Student: The target is the transcriptional regulator MraZ from an unclassified Verrucomicrobiota bacterium: MATRSPNILHGEHRHTLDEKNRLIVPLSLRAKEARELIVVRHPNAYLSVFTPEQFDKLYQSLVEKNKEAKERRSFVFMMNHVARTVPIDTQGRMSLAQAEVEHVGPGREVVFTRGSELSLFEIWNVSRHSAATQNEHDRFRVTLETEGV

The starting design is a 94-residue minibinder: MSEEQRRLAAEQVAEFRRRLEPVLRRNNAELLELEGTPDPYLLIQIRFAVRIGDAVRRMRAIAIVDDPDPDEMYDEVMDLIEAAIKEEQARQRS

Predicted complex (target, then binder):
Amino acid sequence: MATRSPNILHGEHRHTLDEKNRLIVPLSLRAKEARELIVVRHPNAYLSVFTPEQFDKLYQSLVEKNKEAKERRSFVFMMNHVARTVPIDTQGRMSLAQAEVEHVGPGREVVFTRGSELSLFEIWNVSRHSAATQNEHDRFRVTLETEGV
Amino acid sequence: MSEEQRRLAAEQVAEFRRRLEPVLRRNNAELLELEGTPDPYLLIQIRFAVRIGDAVRRMRAIAIVDDPDPDEMYDEVMDLIEAAIKEEQARQRS
């Protein structure tokens, strides 16, 4: 039987925060032996999740892009502020901080979806994810029509 | 990169470490790794561990040195690290 790639995610994966603000991270989204992930409060009101290796490479890439000093400092300041190392417990759960829960928004239902950049995956409030998907609908339709689908 | 730039980077990492160690020590934390990556600007990556009751929590921070007078940036990063440690410690008490 072929093994699924741990980095392939299709469709929406709905989950509910428990009363201690914990979420089960499916094995399809992480290495089985993973001990921690990096959670970043993304300005577009979702959480970006990285492996430690991906996160370290993100910073190296930032420096290499040789942006203006003010932009580099602002980016570093914000990342120190919005990023947190979150352990994965023996049951495969990660516990969100209050700031991260507030960042995702009202309600306790979230969607896990494939990352759009160097991230591993994203965590969205269900309603915001639905709205974001709807906003992209015309672009997606045009792309599919162009490819004959 | 010139030899002078390598020397400056090493001096800046050493100074950062000297300032960081007492902050970590007073907050029940231990430095795990401090890595400086120069070119074109010095990127300092900090990995440390915080004891919180019976648990150990791994944490990360970064600094970038792109100013010849980095003291204000060093102070800001130390404040952020200390605040992050205290926030994590407070979460265990809730």

What does the site look like?

Tutor: It is largely helical. The binder's strands lie against the target's Tyr59, Val63 and Val76, while charged binder residues pair with the target's Asp56, Arg72 and Arg73. Computation, not experiment, underlies every structure and every effect on binding described here.

Student: True or false: the Q45P mutant and the starting design bind about equally?

Tutor: False; the mutant is predicted to bind far better. Gln45, on the binder's second strand, hydrogen-bonds to target Asp56, whereas proline rests against target Tyr59. The pose shifts: binder Asp39 gains a hydrogen bond to Tyr59, and binder Tyr41 moves its ring from the target's Arg72 to Val63 and Glu64. Engaging Tyr59 plausibly drives the gain. This becomes the baseline, on which further mutations are made.

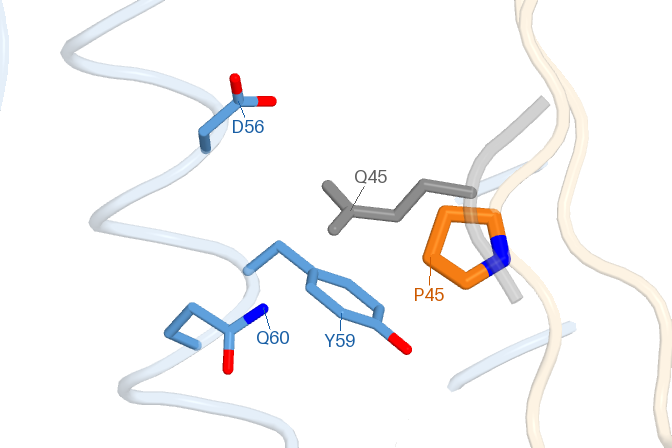
Q45P near target Asp56, Tyr59 and Gln60, with the old side chain gray, the new one orange and target residues blue. Only one of the repeated predictions is pictured each time, with dashes for its possible hydrogen bonds; the text follows the consensus of the predictions, so the two can differ.

Student: Does Y41E+E87Q improve binding?

Tutor: No, predicted binding is far worse, and the mutant cannot be placed reliably. In the baseline, the binder's loop residue Tyr41 contacts target Val63, Glu64 and Arg72, while Glu87, on its second helix, touches target Ala97 and hydrogen-bonds to the backbone of Gln98. A glutamate near Glu64 might be repelled, but neither mutation can be blamed alone.

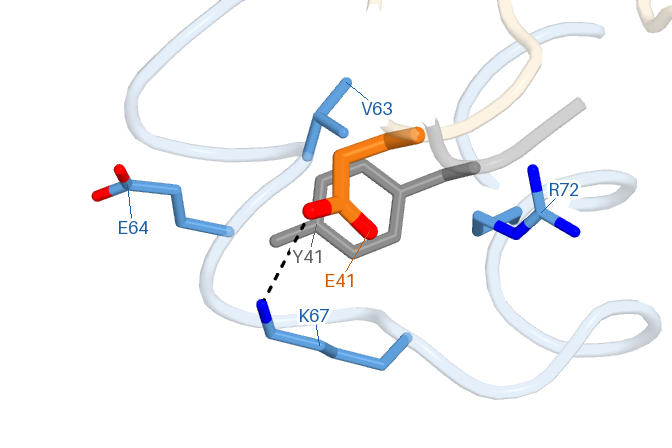
Y41E with target Val63, Glu64, Lys67 and Arg72.

Student: Which binds more tightly, R60Y or the baseline?

Tutor: The baseline, by prediction. Arg60, on the binder's third strand, lies against target Ile38 and Phe55 and forms a salt bridge with Asp56. Tyrosine keeps only the Phe55 contact, suggesting that a neutral ring cannot replace arginine's reach and charge.

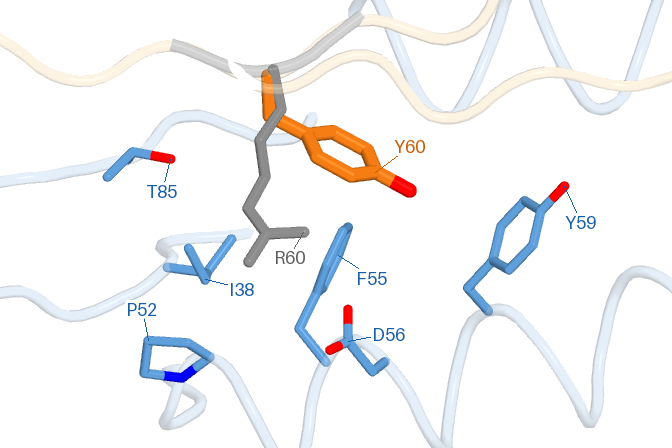
R60Y with target Ile38, Phe55, Asp56 and their neighbors.

Student: Suppose I claim that D66E binds about as well as the baseline.

Tutor: The prediction agrees. Asp66, in a binder loop, forms a salt bridge with target Arg72, while the longer glutamate finds no lasting partner. Either that bridge matters little or new contacts compensate, such as binder Val77 against target Asn80. The baseline keeps Asp66.

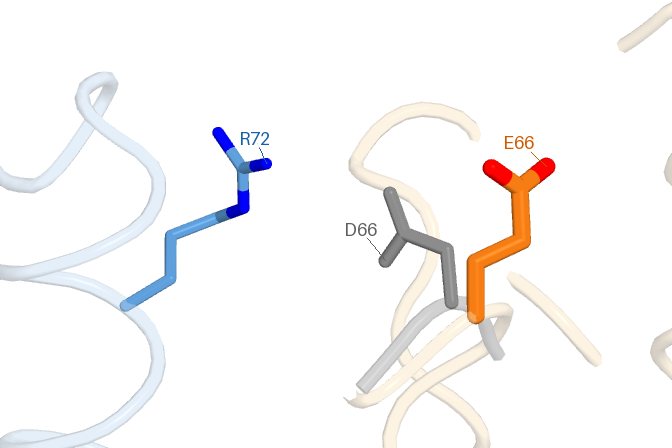
D66E with target Arg72.

Student: Does R58Y strengthen binding?

Tutor: No, it is predicted to weaken it. Arg58, on the binder's third strand, pairs with target Glu36. Tyrosine only grazes that glutamate and target Thr85, so it probably gives up a charge attraction for little packing in return.

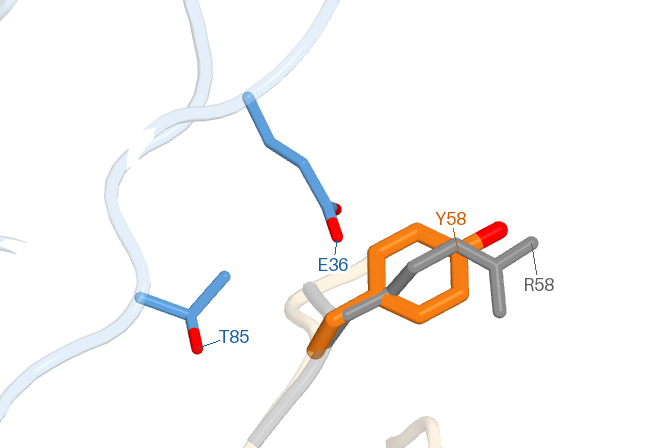
R58Y with target Glu36 and Thr85.

Student: Between R25A+P45Q and the baseline, which binds better?

Tutor: The baseline, by a large computed margin. Position 25, on the binder's first helix, has no stable target contact either way. The restored Gln45 leaves target Tyr59 and merely brushes Asp56 and Gln60, and binder Asp39 loses its hydrogen bond to Tyr59. That points toward position 45, though the pair does not isolate it.

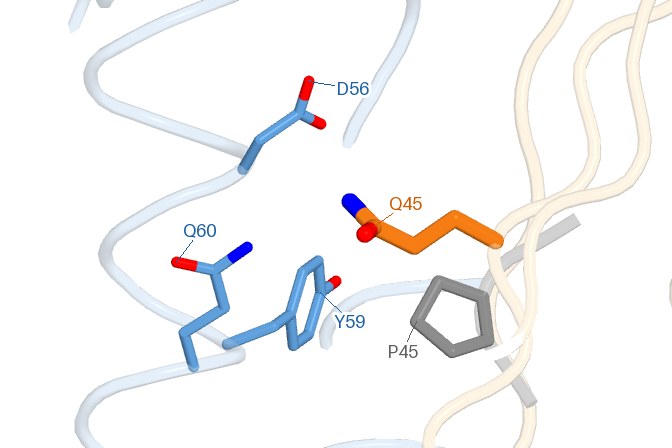
P45Q with target Asp56, Tyr59 and Gln60.

Student: D67L and the baseline bind about equally. True or false?

Tutor: False; the mutant is expected to bind worse. In this binder loop, both aspartate and leucine lie against target Arg73, but only aspartate can form a salt bridge with it. The bridge from binder Arg58 to target Glu36 also disappears, so lost charge pairing is a likely cause.

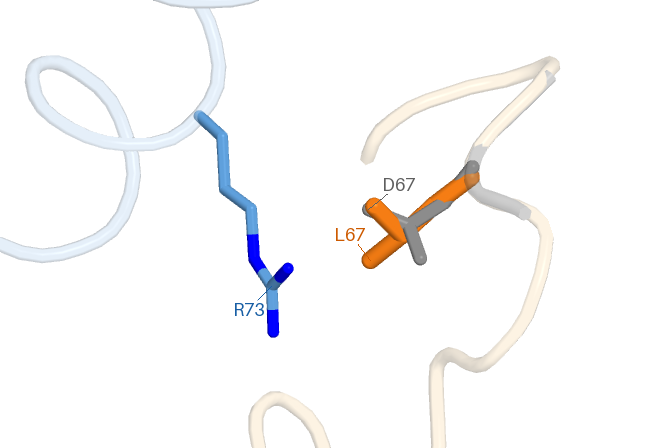
D67L with target Arg73.

Student: Is binding improved by E76D+V77I?

Tutor: Yes, in the prediction. Both sit on the binder's second helix. The shorter Asp76 only skims target Phe77, where Glu76 makes fuller contact, and Ile77, like valine, hardly reaches target Asn80. Binder Ile64 gains contact with target Arg72, while binder Asp67 loses its packing against target Arg73. These changes do not clearly explain the gain or single out either mutation. Both enter the baseline.

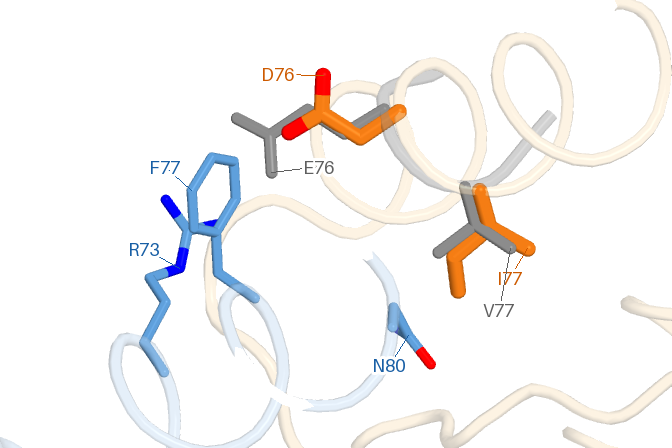
E76D+V77I with target Arg73, Phe77 and Asn80.

Student: Compare P22A with that baseline. Which binds more tightly?

Tutor: The mutant is predicted to, so Ala22 is carried forward. Neither residue makes a stable target contact, so the interface offers no explanation. The position is in the binder's first helix, and alanine supplies the backbone hydrogen-bond donor that proline lacks, which may steady the fold.

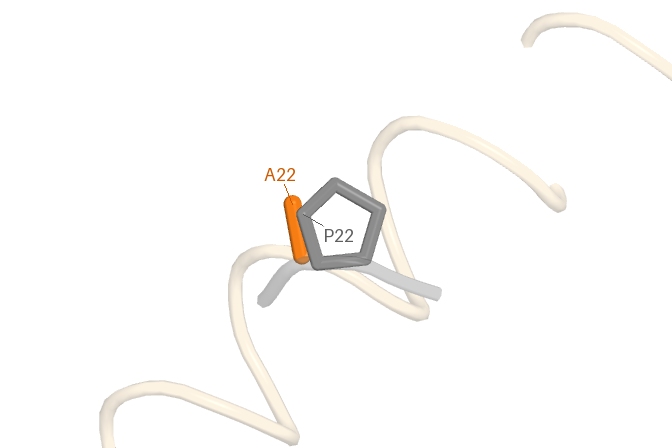
P22A, with no target residue close enough to be drawn.

Student: Is it true that I62A leaves binding about the same?

Tutor: No, modelled binding is far worse, with no dependable pose. Ile62, on the binder's third strand, nestles among target Tyr59, Val76 and Met79 and makes a backbone hydrogen bond to Asn80. Alanine is presumably too small to fill that hydrophobic space.

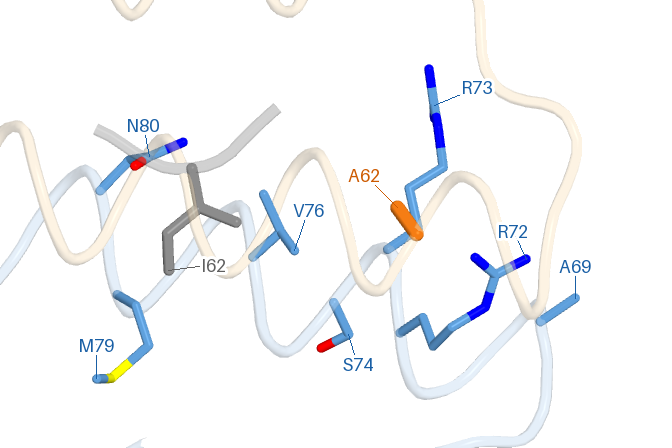
I62A laid onto the baseline's pose, with target residues including Val76, Met79 and Asn80.

Student: Does L43Q help?

Tutor: No, it lowers predicted binding. From the binder's second strand, Leu43 touches target Val63, Arg72, Phe75 and Val76. Glutamine retains Arg72 and Val76 but loses the others, and its polar amide probably suits this mostly nonpolar patch poorly.

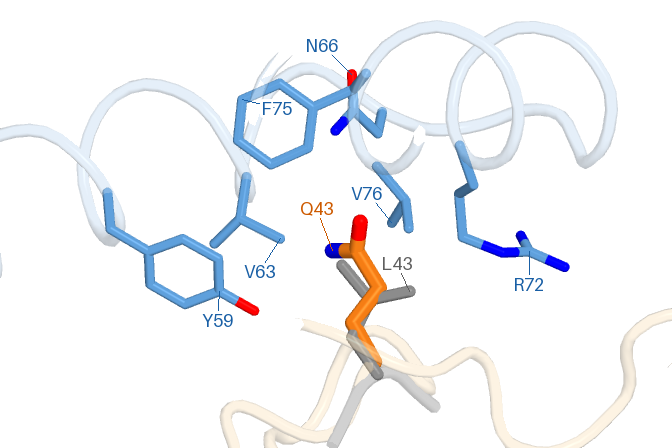
L43Q with target residues including Val63, Arg72, Phe75 and Val76.

Student: Which is the tighter binder, Y41S or the baseline?

Tutor: Neither; they look equivalent in the prediction. Serine gives up the ring's contacts with target Val63, Glu64 and Lys67 but keeps the backbone hydrogen bond to Arg72. The ring appears dispensable here, so its loss alone seems unlikely to explain Y41E+E87Q. Tyr41 stays.

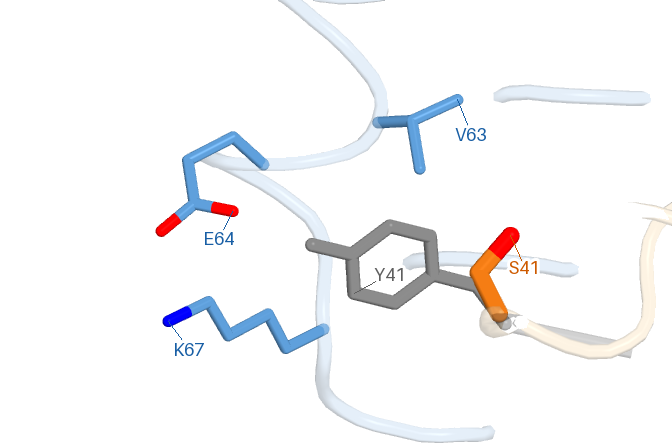
Y41S with target Val63, Glu64 and Lys67.

Student: True or false: E72L roughly matches the baseline?

Tutor: True, as computed. Glu72, on the binder's second helix, forms a salt bridge with target Arg73, and leucine has no persistent contact. Binder Asp67 also pairs with that arginine, which may make Glu72 redundant. The mutation is not kept.

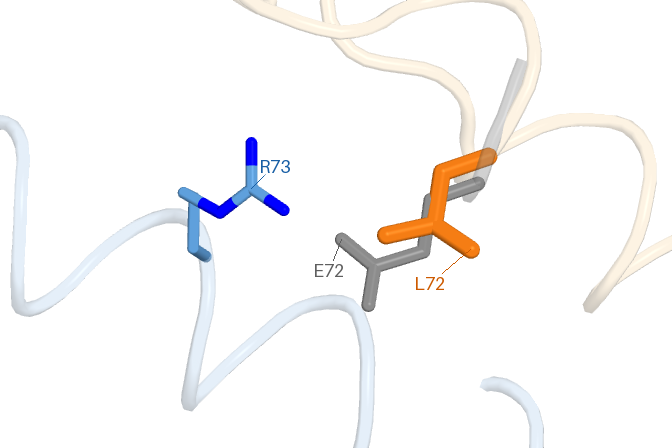
E72L with target Arg73.

Student: Does P45D improve binding?

Tutor: No, the predicted binding is worse. Proline's contact with target Tyr59 gives way to a negative charge near target Asp56, where repulsion is likely. Binder Asp39 also loses its hydrogen bond to Tyr59, and binder Arg60 comes away from target Ile38.

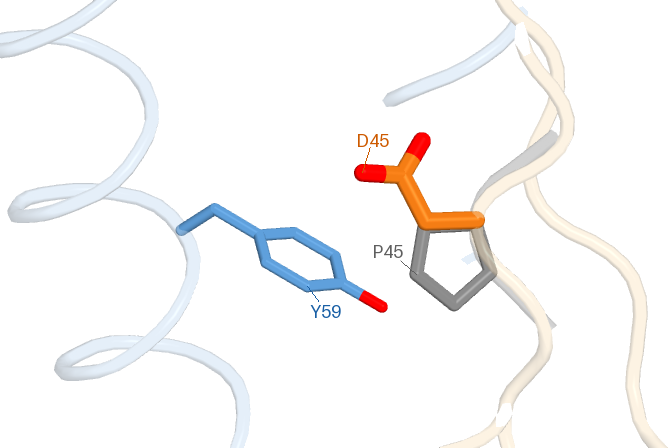
P45D with target Tyr59.

Student: How does R60N+E87F compare with the baseline?

Tutor: The baseline is predicted to bind far more tightly, and the mutant has no trustworthy pose. Asparagine cannot reproduce binder Arg60's salt bridge with target Asp56, nor phenylalanine the hydrogen bond from binder Glu87 to the target's Gln98 backbone. Either loss, or both, could be responsible.

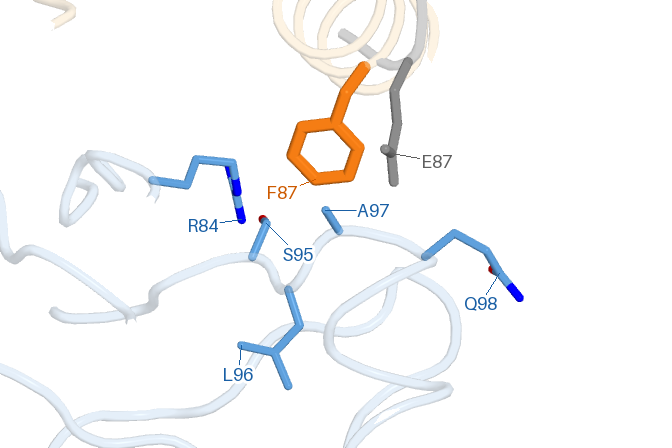
E87F with target Arg84, Ser95, Leu96, Ala97 and Gln98.

Student: P45Q on its own binds about as well as the baseline. True or false?

Tutor: True, by prediction, and Pro45 stays. This time glutamine lies against target Tyr59 as proline does, although binder Tyr41 loses its backbone bond to target Arg72 and binder Arg60 its contact with target Ile38. Across the variants at position 45, the better outcomes seem to follow contact with Tyr59 more than proline itself. Whether glutamine makes that contact apparently depends on the rest of the binder.

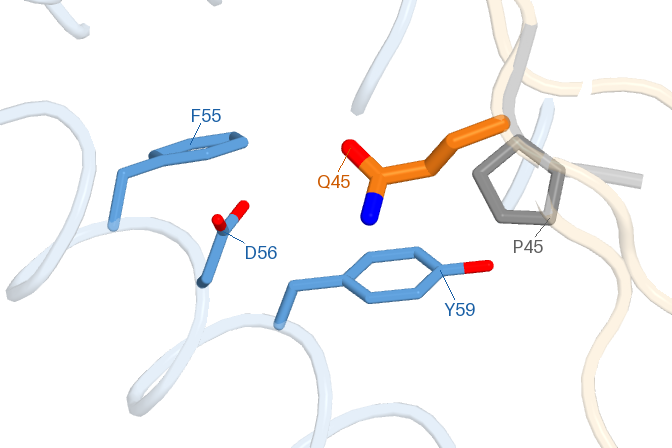
P45Q with target Phe55, Asp56 and Tyr59.

Student: Which design comes out best overall?

Tutor: The one carrying Q45P+E76D+V77I+P22A, which has a confidently modelled interface and is predicted to bind far better than the start. Its sequence is: MSEEQRRLAAEQVAEFRRRLEAVLRRNNAELLELEGTPDPYLLIPIRFAVRIGDAVRRMRAIAIVDDPDPDEMYDDIMDLIEAAIKEEQARQRS

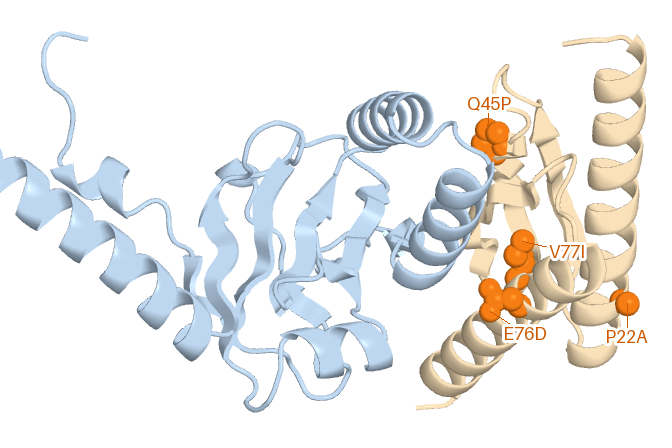
The final complex, with the target pale blue, the binder pale orange and side chains that differ from the start as orange spheres.

Student: So what does this target want from a binder?

Tutor: The predictions favor a nonpolar strand surface over the target's Tyr59, Val63, Phe75, Val76 and Met79. On the binder, that means substantial hydrophobic side chains at 43 and 62, and a residue at 45 that lies against target Tyr59, most consistently proline.

Around that center they favor complementary charges: binder Arg60 for target Asp56, and binder Asp67 for target Arg73. Arginine also beats tyrosine at binder position 58, although its bridge to target Glu36 is not among the final contacts. Binder Glu87 may matter too, but it changes only alongside other mutations. In the binder's helices, Ala22 is preferred to proline, and Asp76 with Ile77 is favored as a pair.

Binder positions 41, 66 and 72 offer some freedom, tolerating serine, glutamate and leucine respectively. The predictions argue against shrinking the hydrophobic center or making it polar, removing the charges at 58, 60 or 67, and placing an acidic side chain beside the target's Asp56.